The target is a glycosyltransferase from Anaerococcus obesiensis.

Target sequence: MFIYPSYYPEGVPRSVLQALASGRPVITFNTPGCKETVKNGVNGFVVEKKDIKALAEKMIWMIEHPKETENMAQESRKFAEDNFDVFKINENIINRLK

Starting minibinder sequence: SDDIIEEIFKAVVQILAKRSGPDEESVEPLFRFMEKPFSKGEINEDVEEEFERLVDKAFTDKKVARALIKLAEFLLMLFRDFKDDPGFDFDH

Computed backbone of the complex, before any changes:
Amino acid sequence: MFIYPSYYPEGVPRSVLQALASGRPVITFNTPGCKETVKNGVNGFVVEKKDIKALAEKMIWMIEHPKETENMAQESRKFAEDNFDVFKINENIINRLK
Amino acid sequence: SDDIIEEIFKAVVQILAKRSGPDEESVEPLFRFMEKPFSKGEINEDVEEEFERLVDKAFTDKKVARALIKLAEFLLMLFRDFKDDPGFDFDH
Repeated sequence: MFIYPSYYPEGVPRSVLQALASGRPVITFNTPGCKETVKNGVNGFVVEKKDIKALAEKMIWMIEHPKETENMAQESRKFAEDNFDVFKINENIINRLK
Repeated sequence: SDDIIEEIFKAVVQILAKRSGPDEESVEPLFRFMEKPFSKGEINEDVEEEFERLVDKAFTDKKVARALIKLAEFLLMLFRDFKDDPGFDFDH
């Protein structure tokens, strides 16, 4: 699993994109950039911003449900493959403006 | 940033303790032991062995103990990775 517990919306983080491409399910907060990469219950979980308990509950769930978590891992890879060009183009533009 | 990883760890321990029967006093040694690794990111074989001993003492259900050990190791790896990530911000 991959966890991105950031409260600050920074667009789609590079580390989240790398996790998706590596076939890792993602748990993240409901923030604009991060929530675009996670379909809740499909390739990971989106929890309410600053809800640490909900985040911890999803982490425990993934350890307790290894078969379902592996299915989510496959969905993360599919998401990265289906959206590679969009995220790659946007990330390059963002990096140049920095 | 360090604070959110430790907060997640505490939440994990509290949720698992609630399911397994240990009260907050039974898990307090775990919280105190992990303050240094979470604040400094120091993990070695001695830290891992002592952590596992404390988990096994607090949680007699071995499935819960193993889940907690795996989650704690994962959180420590996240602490190291995100400490060096310039796009990561916990302070909101």

All structures and outcomes here are computed predictions, and none has been tested experimentally.

## Trial 1

With Leu71 to Val and Phe88 to Arg, the binder is predicted to be on par with the parent sequence, the best design so far, so neither edit is kept. Leu71, in binder helix 5, lies against the target's Met59, Ile60 and Ile63, while the shorter valine reaches only Ile63. In the binder's final loop, Phe88 rests on target Tyr4 and Pro5, but arginine finds no steady partner. These lost contacts seem dispensable here.

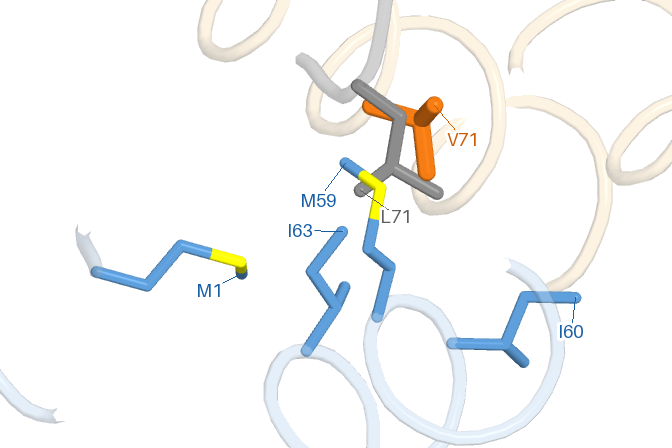
Leu71 to Val beside target Met59, Ile60 and Ile63, with the old side chain gray, the new one orange and target residues blue. Only one of the repeated predictions is pictured each time, with dashes for its possible hydrogen bonds; some don't hold up in repeat predictions, and the text doesn't count them.

## Trial 2

Computationally, the binder carrying Ile15 to Leu and Phe88 to Arg binds comparably to the parent sequence, which stays. In binder helix 1, leucine keeps isoleucine's hold on target Ala56, Glu57 and Ile60 and adds Lys53. Arg88 only grazes target Ser15. Either both edits matter little or their effects cancel.

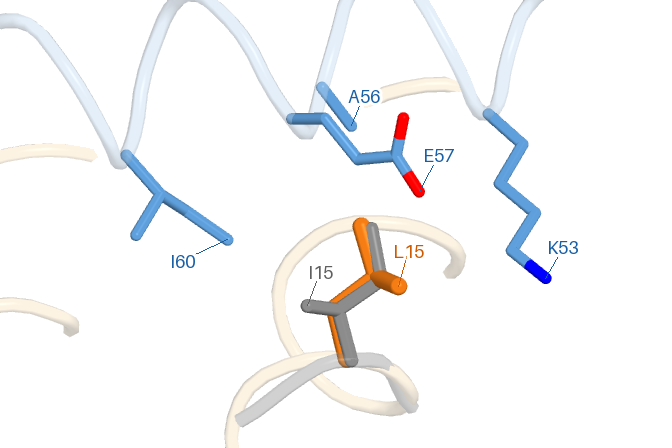
Ile15 to Leu beside target Lys53, Ala56, Glu57 and Ile60.

## Trial 3

Ile15 to Leu with Phe82 to Glu gives a large predicted loss of affinity. Leu15 sits as in the previous trial, which casts suspicion on Glu82. Phe82 leans on target Phe2, and a charged carboxylate is a poor substitute for that ring, making no lasting contact. The binder also shifts, lifting its Phe74 off target Met1 and its Phe90 off target Pro5.

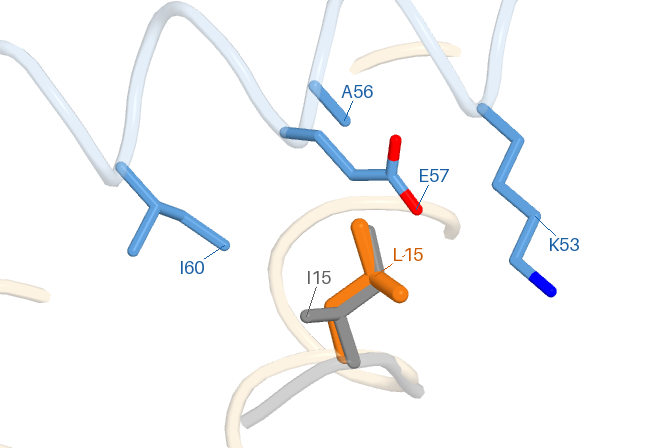
Ile15 to Leu with target Lys53, Ala56, Glu57 and Ile60.

## Trial 4

Following Leu71 to Pro and Gly87 to Ser, the modelled complex is less stable. Pro71 retains only target Ile63, as valine did without evident cost, but proline also lacks the amide hydrogen a helix needs. Ser87 lies against target Phe2 and Tyr4 but gives up glycine's backbone hydrogen bond to Tyr4. Either backbone change could be responsible.

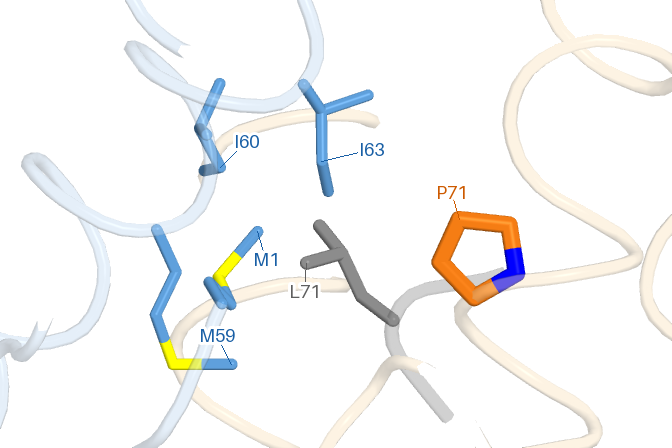
Leu71 to Pro near target Met59, Ile60 and Ile63.

## Trial 5

The expected effect of Val12 to Ala and Leu71 to Val on affinity is beneficial, and this design becomes the parent sequence. Both side chains shrink: Ala12 just brushes target Ala56 and Ile60, where valine pressed against them, and Val71 keeps only target Ile63. Meanwhile, binder Ile15 reaches target Lys53 and binder Phe82 reaches target Ser15. Less bulk may let the binder settle better against the target helix, though neither edit is tested alone.

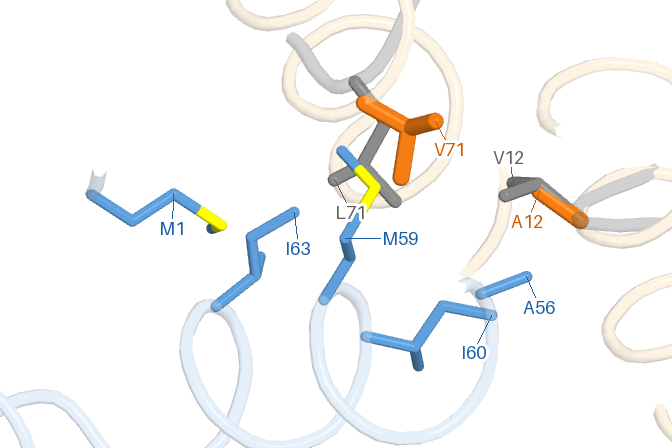
Leu71 to Val and Val12 to Ala facing target Ala56, Met59, Ile60 and Ile63.

## Trial 6

With Ile15 to Leu and Phe74 to Ile, the binder is predicted to be tighter than the parent sequence, and both edits are carried forward. Leu15 touches the same target residues that isoleucine now does. Ile74 keeps the ring's contacts with target Met1 and Ile63 and adds Met59, while binder Leu78 gains target Ile3. The new contacts suggest that a branched aliphatic side chain suits this methionine-rich patch, but Leu15 may share the credit.

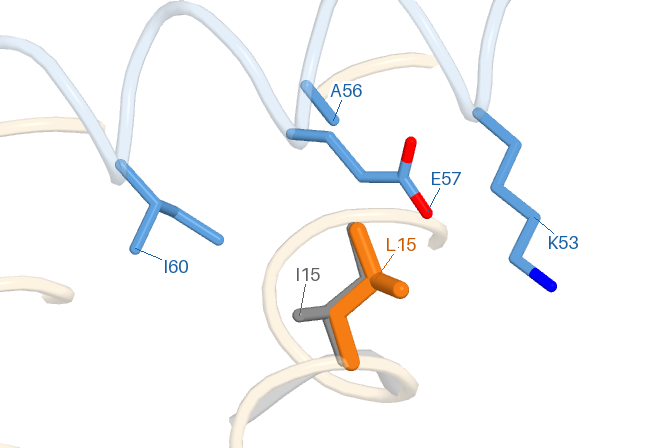
Ile15 to Leu against target Lys53, Ala56, Glu57 and Ile60.

## Trial 7

Computationally, the binder carrying Ile4 to Phe and Leu78 to Gln binds less favorably than the parent sequence. Phe4 keeps isoleucine's target partners, Pro5, Tyr7 and Ile52. Gln78 stays on target Phe2 and Ile3 and hydrogen bonds to the Ile3 backbone, but loses Pro5. The binder moves, pulling Phe82 off the target and breaking the Gly87 hydrogen bond. A new salt bridge from binder Asp91 to target Arg14 apparently cannot compensate.

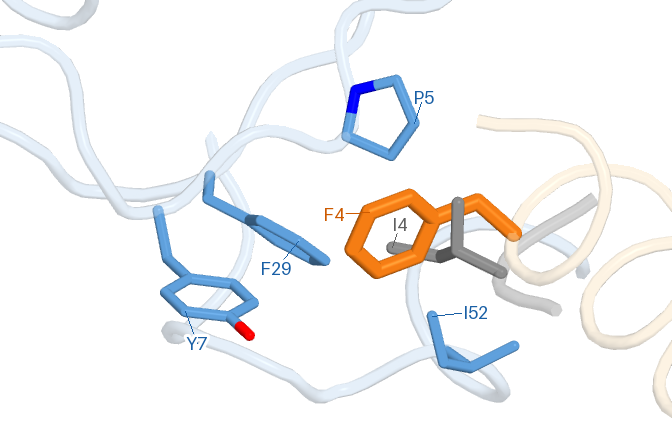
Ile4 to Phe among target Pro5, Tyr7, Phe29 and Ile52.

## Trial 8

Ile4 to Phe with Ala67 to Thr gives a predicted loss of affinity. This time the ring trades target Tyr7 for Phe29, and binder Leu78 slips off target Pro5. Thr67 firms up alanine's faint contact with target Ile63. That looks harmless, so the bulkier residue at binder position 4 is the likelier cause.

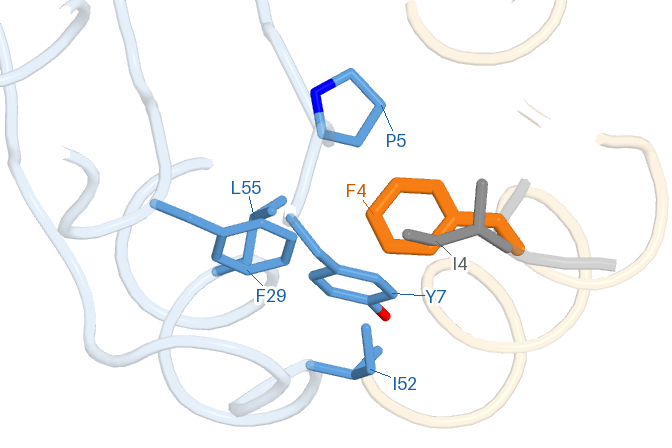
Ile4 to Phe near target Pro5, Tyr7, Phe29 and Ile52.

## Trial 9

Following Asp2 to Trp and Glu7 to Arg, the modelled complex is less stable. Binder position 2 has no steady hold on the target with either residue. Glu7 skims target Tyr7 and Ile52, and arginine skims only Ile52. Binder Leu78 again leaves target Pro5, but the contacts explain little. Removing acidic residues from the start of helix 1, where they complement the helix dipole, may unsettle the binder itself.

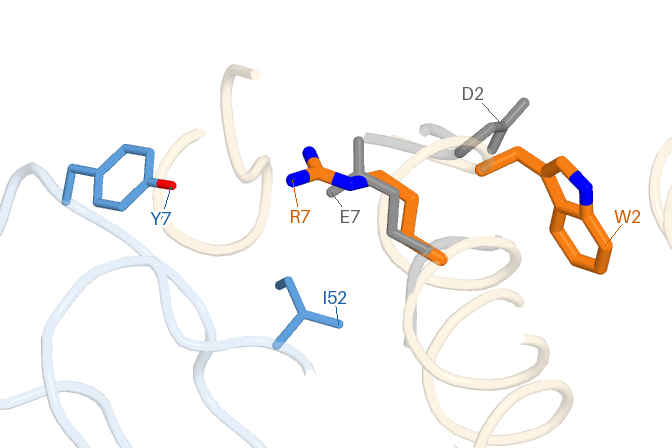
Glu7 to Arg and Asp2 to Trp, shown with target Tyr7 and Ile52.

## Trial 10

The expected effect of Lys18 to Gly and Val47 to Thr on affinity is detrimental. Glycine removes a positive charge near target Lys53, which might seem helpful, and binder position 47, in helix 4, stays clear of the target. Both replacements may weaken the binder's fold, glycine especially being a poor helix former. The binder's loop also loses the Gly87 hydrogen bond and the contact between Phe88 and target Phe2.

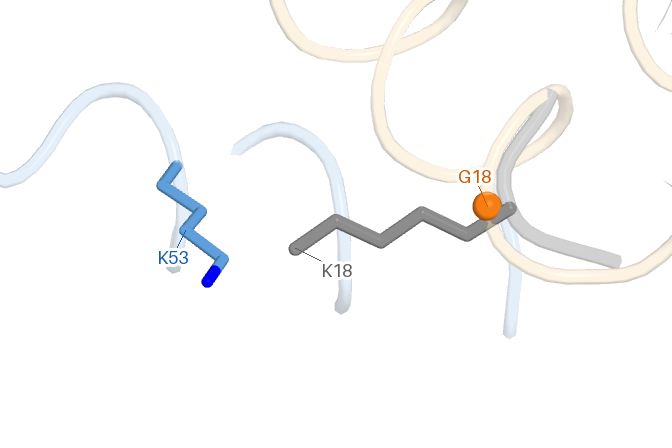
Lys18 to Gly near target Lys53.

## Trial 11

With Ile4 to Phe and Ile8 to Leu, the binder is predicted to be much looser than the parent sequence. Phe4 swaps target Tyr7 for Leu55, and Leu8 spreads beyond target Ile52 and Leu55 to Ala56 and Met59. Yet binder Leu78 comes off target Pro5 and the Gly87 hydrogen bond breaks. Reshaping adjacent turns of helix 1 may crowd this hydrophobic patch and displace the neighboring parts of the binder.

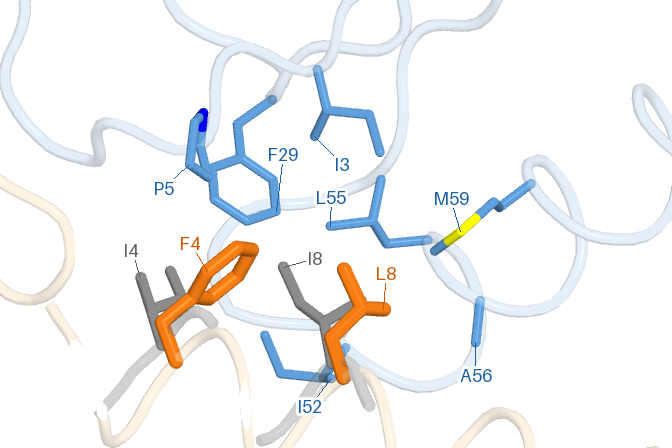
Ile8 to Leu and Ile4 to Phe among target Pro5, Ile52, Leu55, Ala56 and Met59.

## Trial 12

Computationally, the binder carrying Glu7 to Tyr and Arg19 to Gln binds comparably to the parent sequence, which stays. The new tyrosine only grazes target Ile52. Gln19, being neutral, gives up arginine's salt bridge with target Glu64 and hardly reaches that residue. The bridge thus seems to contribute little, perhaps because water competes for both charges.

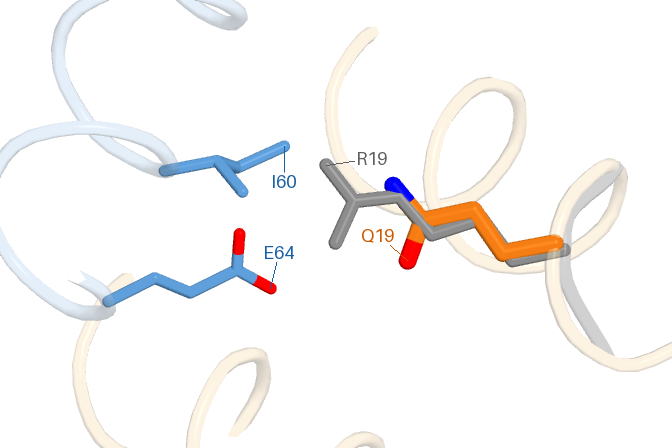
Arg19 to Gln beside target Ile60 and Glu64.

## Trial 13

Glu7 to Val with Ala67 to Val leaves predicted affinity about level, and neither edit is kept. Val7 settles on target Ile52, and Val67 extends from a light touch on target Ile63 to contacts with Ile60, Ile63 and Glu64. Binder Leu78 loses target Pro5, which may offset the extra packing, or these peripheral contacts may simply be worth little.

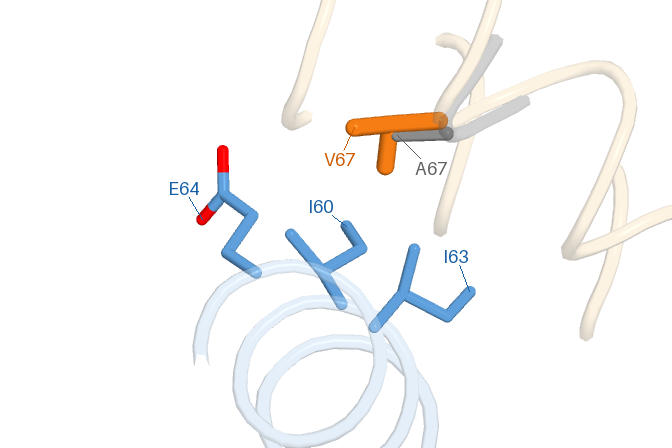
Ala67 to Val against target Ile60, Ile63 and Glu64.

## Trial 14

Following Leu15 to Arg and Asp89 to Leu, the modelled complex is less stable. Arg15 forms a salt bridge with target Glu57 and keeps Ile60, but abandons Lys53 and Ala56. The ion pair may be poor payment for leucine's nonpolar cover. Binder position 89 has no stable contact before or after, though its neighbor Phe88 leaves target Pro5 and Ser15, so the loop edit could also matter.

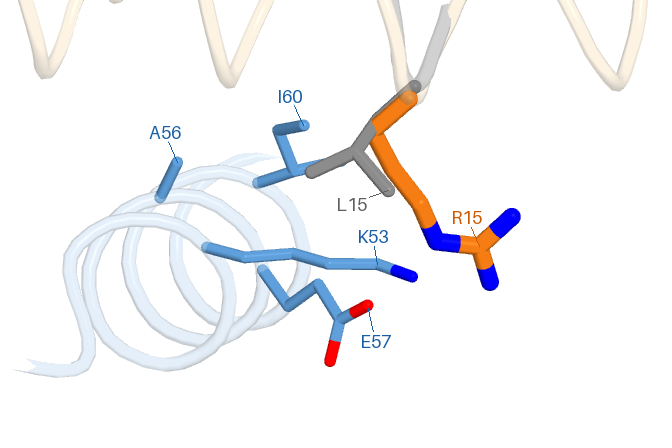
Leu15 to Arg facing target Lys53, Ala56, Glu57 and Ile60.

## Trial 15

The expected effect of Ile4 to Phe and Ala12 to Val on affinity is strongly detrimental. Phe4 holds only target Ile52, losing Pro5 and Tyr7. Val12 presses on target Ala56 and Ile60 again, while binder Leu78 leaves target Pro5 and the Gly87 hydrogen bond disappears. The drop exceeds that of trial 8, which also has Phe4, supporting the idea that binder position 12 should stay small.

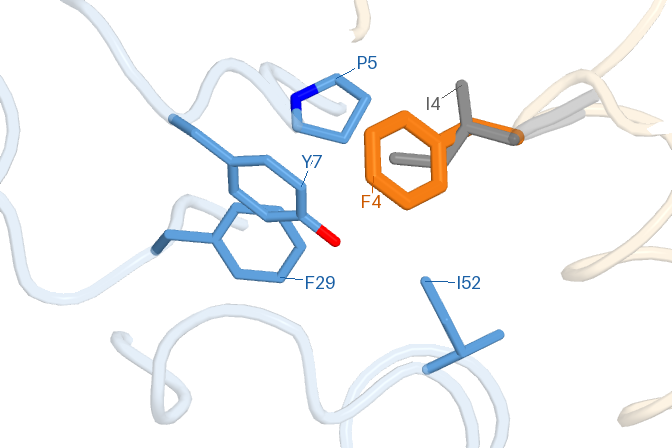
Ile4 to Phe with target Pro5, Tyr7, Phe29 and Ile52.

## Trial 16

With Ile8 to Leu and Phe82 to Glu, the binder is predicted to be looser than the parent sequence. Leu8 adds target Ala56 to its contacts, but Glu82 forfeits the ring's packing on target Phe2 and Ser15. The binder's loop also loses the Gly87 hydrogen bond. As in trial 3, losing the aromatic is a plausible cause, although Leu8 may contribute.

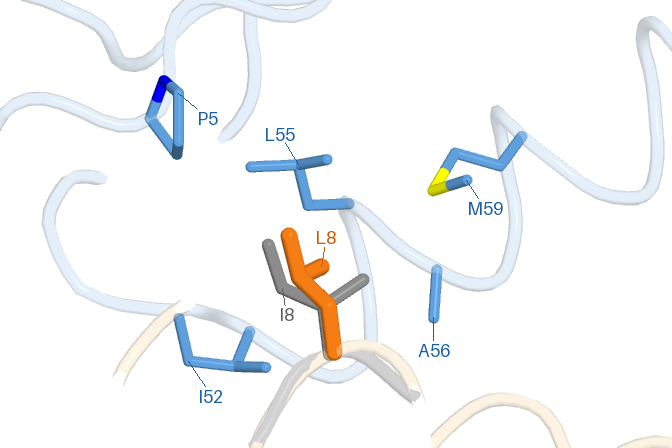
Ile8 to Leu beside target Ile52, Leu55, Ala56 and Met59.

## Trial 17

Computationally, the binder carrying Ala11 to Val and Val71 to Ser binds far less favorably than the parent sequence. Val11 pushes against target Ile52, Lys53 and Ala56, which alanine only brushes. The small, polar Ser71 scarcely meets target Met59 and Ile63. Binder Ile74 also loses target Met59, and binder Leu78 loses target Pro5. Crowding under helix 1, a weaker hydrophobic contact from helix 5, or both could explain the drop.

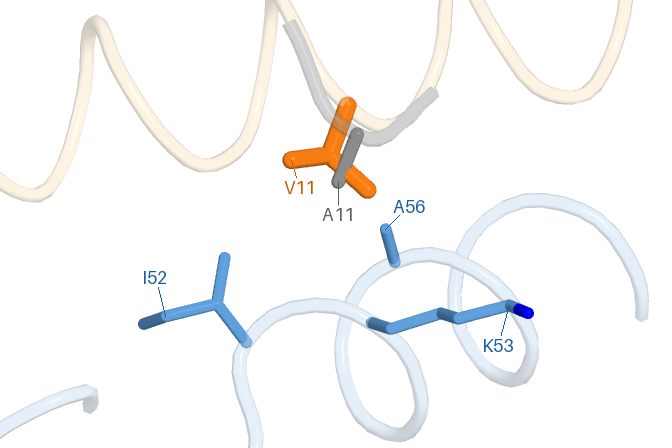
Ala11 to Val facing target Ile52, Lys53 and Ala56.

## What the target wants

The best design comes from trial 6 and carries Val12 to Ala, Ile15 to Leu, Leu71 to Val and Phe74 to Ile. It is predicted to bind better than the starting design, with a confidently modelled interface.

Final sequence: SDDIIEEIFKAAVQLLAKRSGPDEESVEPLFRFMEKPFSKGEINEDVEEEFERLVDKAFTDKKVARALIKVAEILLMLFRDFKDDPGFDFDH

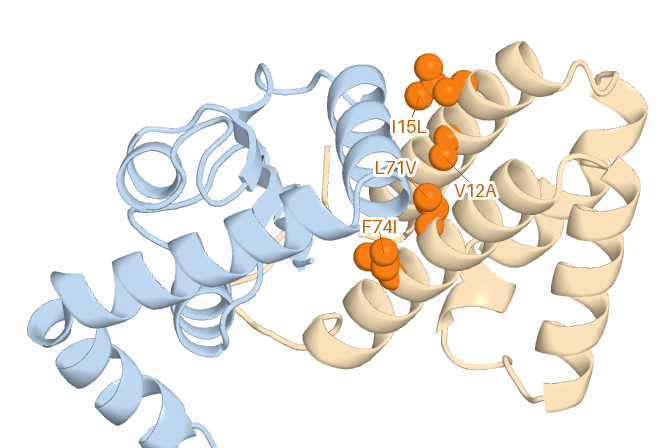
The final complex, with the target pale blue, the binder pale orange and the side chains that differ from the start as orange spheres.

The predictions favor a largely hydrophobic interface in which fit matters more than bulk. Along the target helix from Ile52 to Ile63, they favor binder isoleucines at 4 and 8, small alanines at 11 and 12, and leucine at 15. From helix 5, Val71 and Ile74 cover target Ile63, Met59 and Met1. Against the target's N-terminal segment, they favor nonpolar Leu78, aromatic Phe82, and Gly87 with its backbone hydrogen bond to Tyr4, a bond lost only in designs that fare worse. Binder Phe88 and Arg19 appear more negotiable.

Because the edits come in pairs, individual blame is inferred. Still, the predictions argue most consistently against phenylalanine at binder position 4 and glutamate at 82. They also discourage valine at 11 or 12, polar or charged side chains at 15, 71 and 78, and new proline or glycine within the helices. Neither of the new salt bridges comes with a predicted gain, so the models favor preserving the close nonpolar fit over adding charge pairs.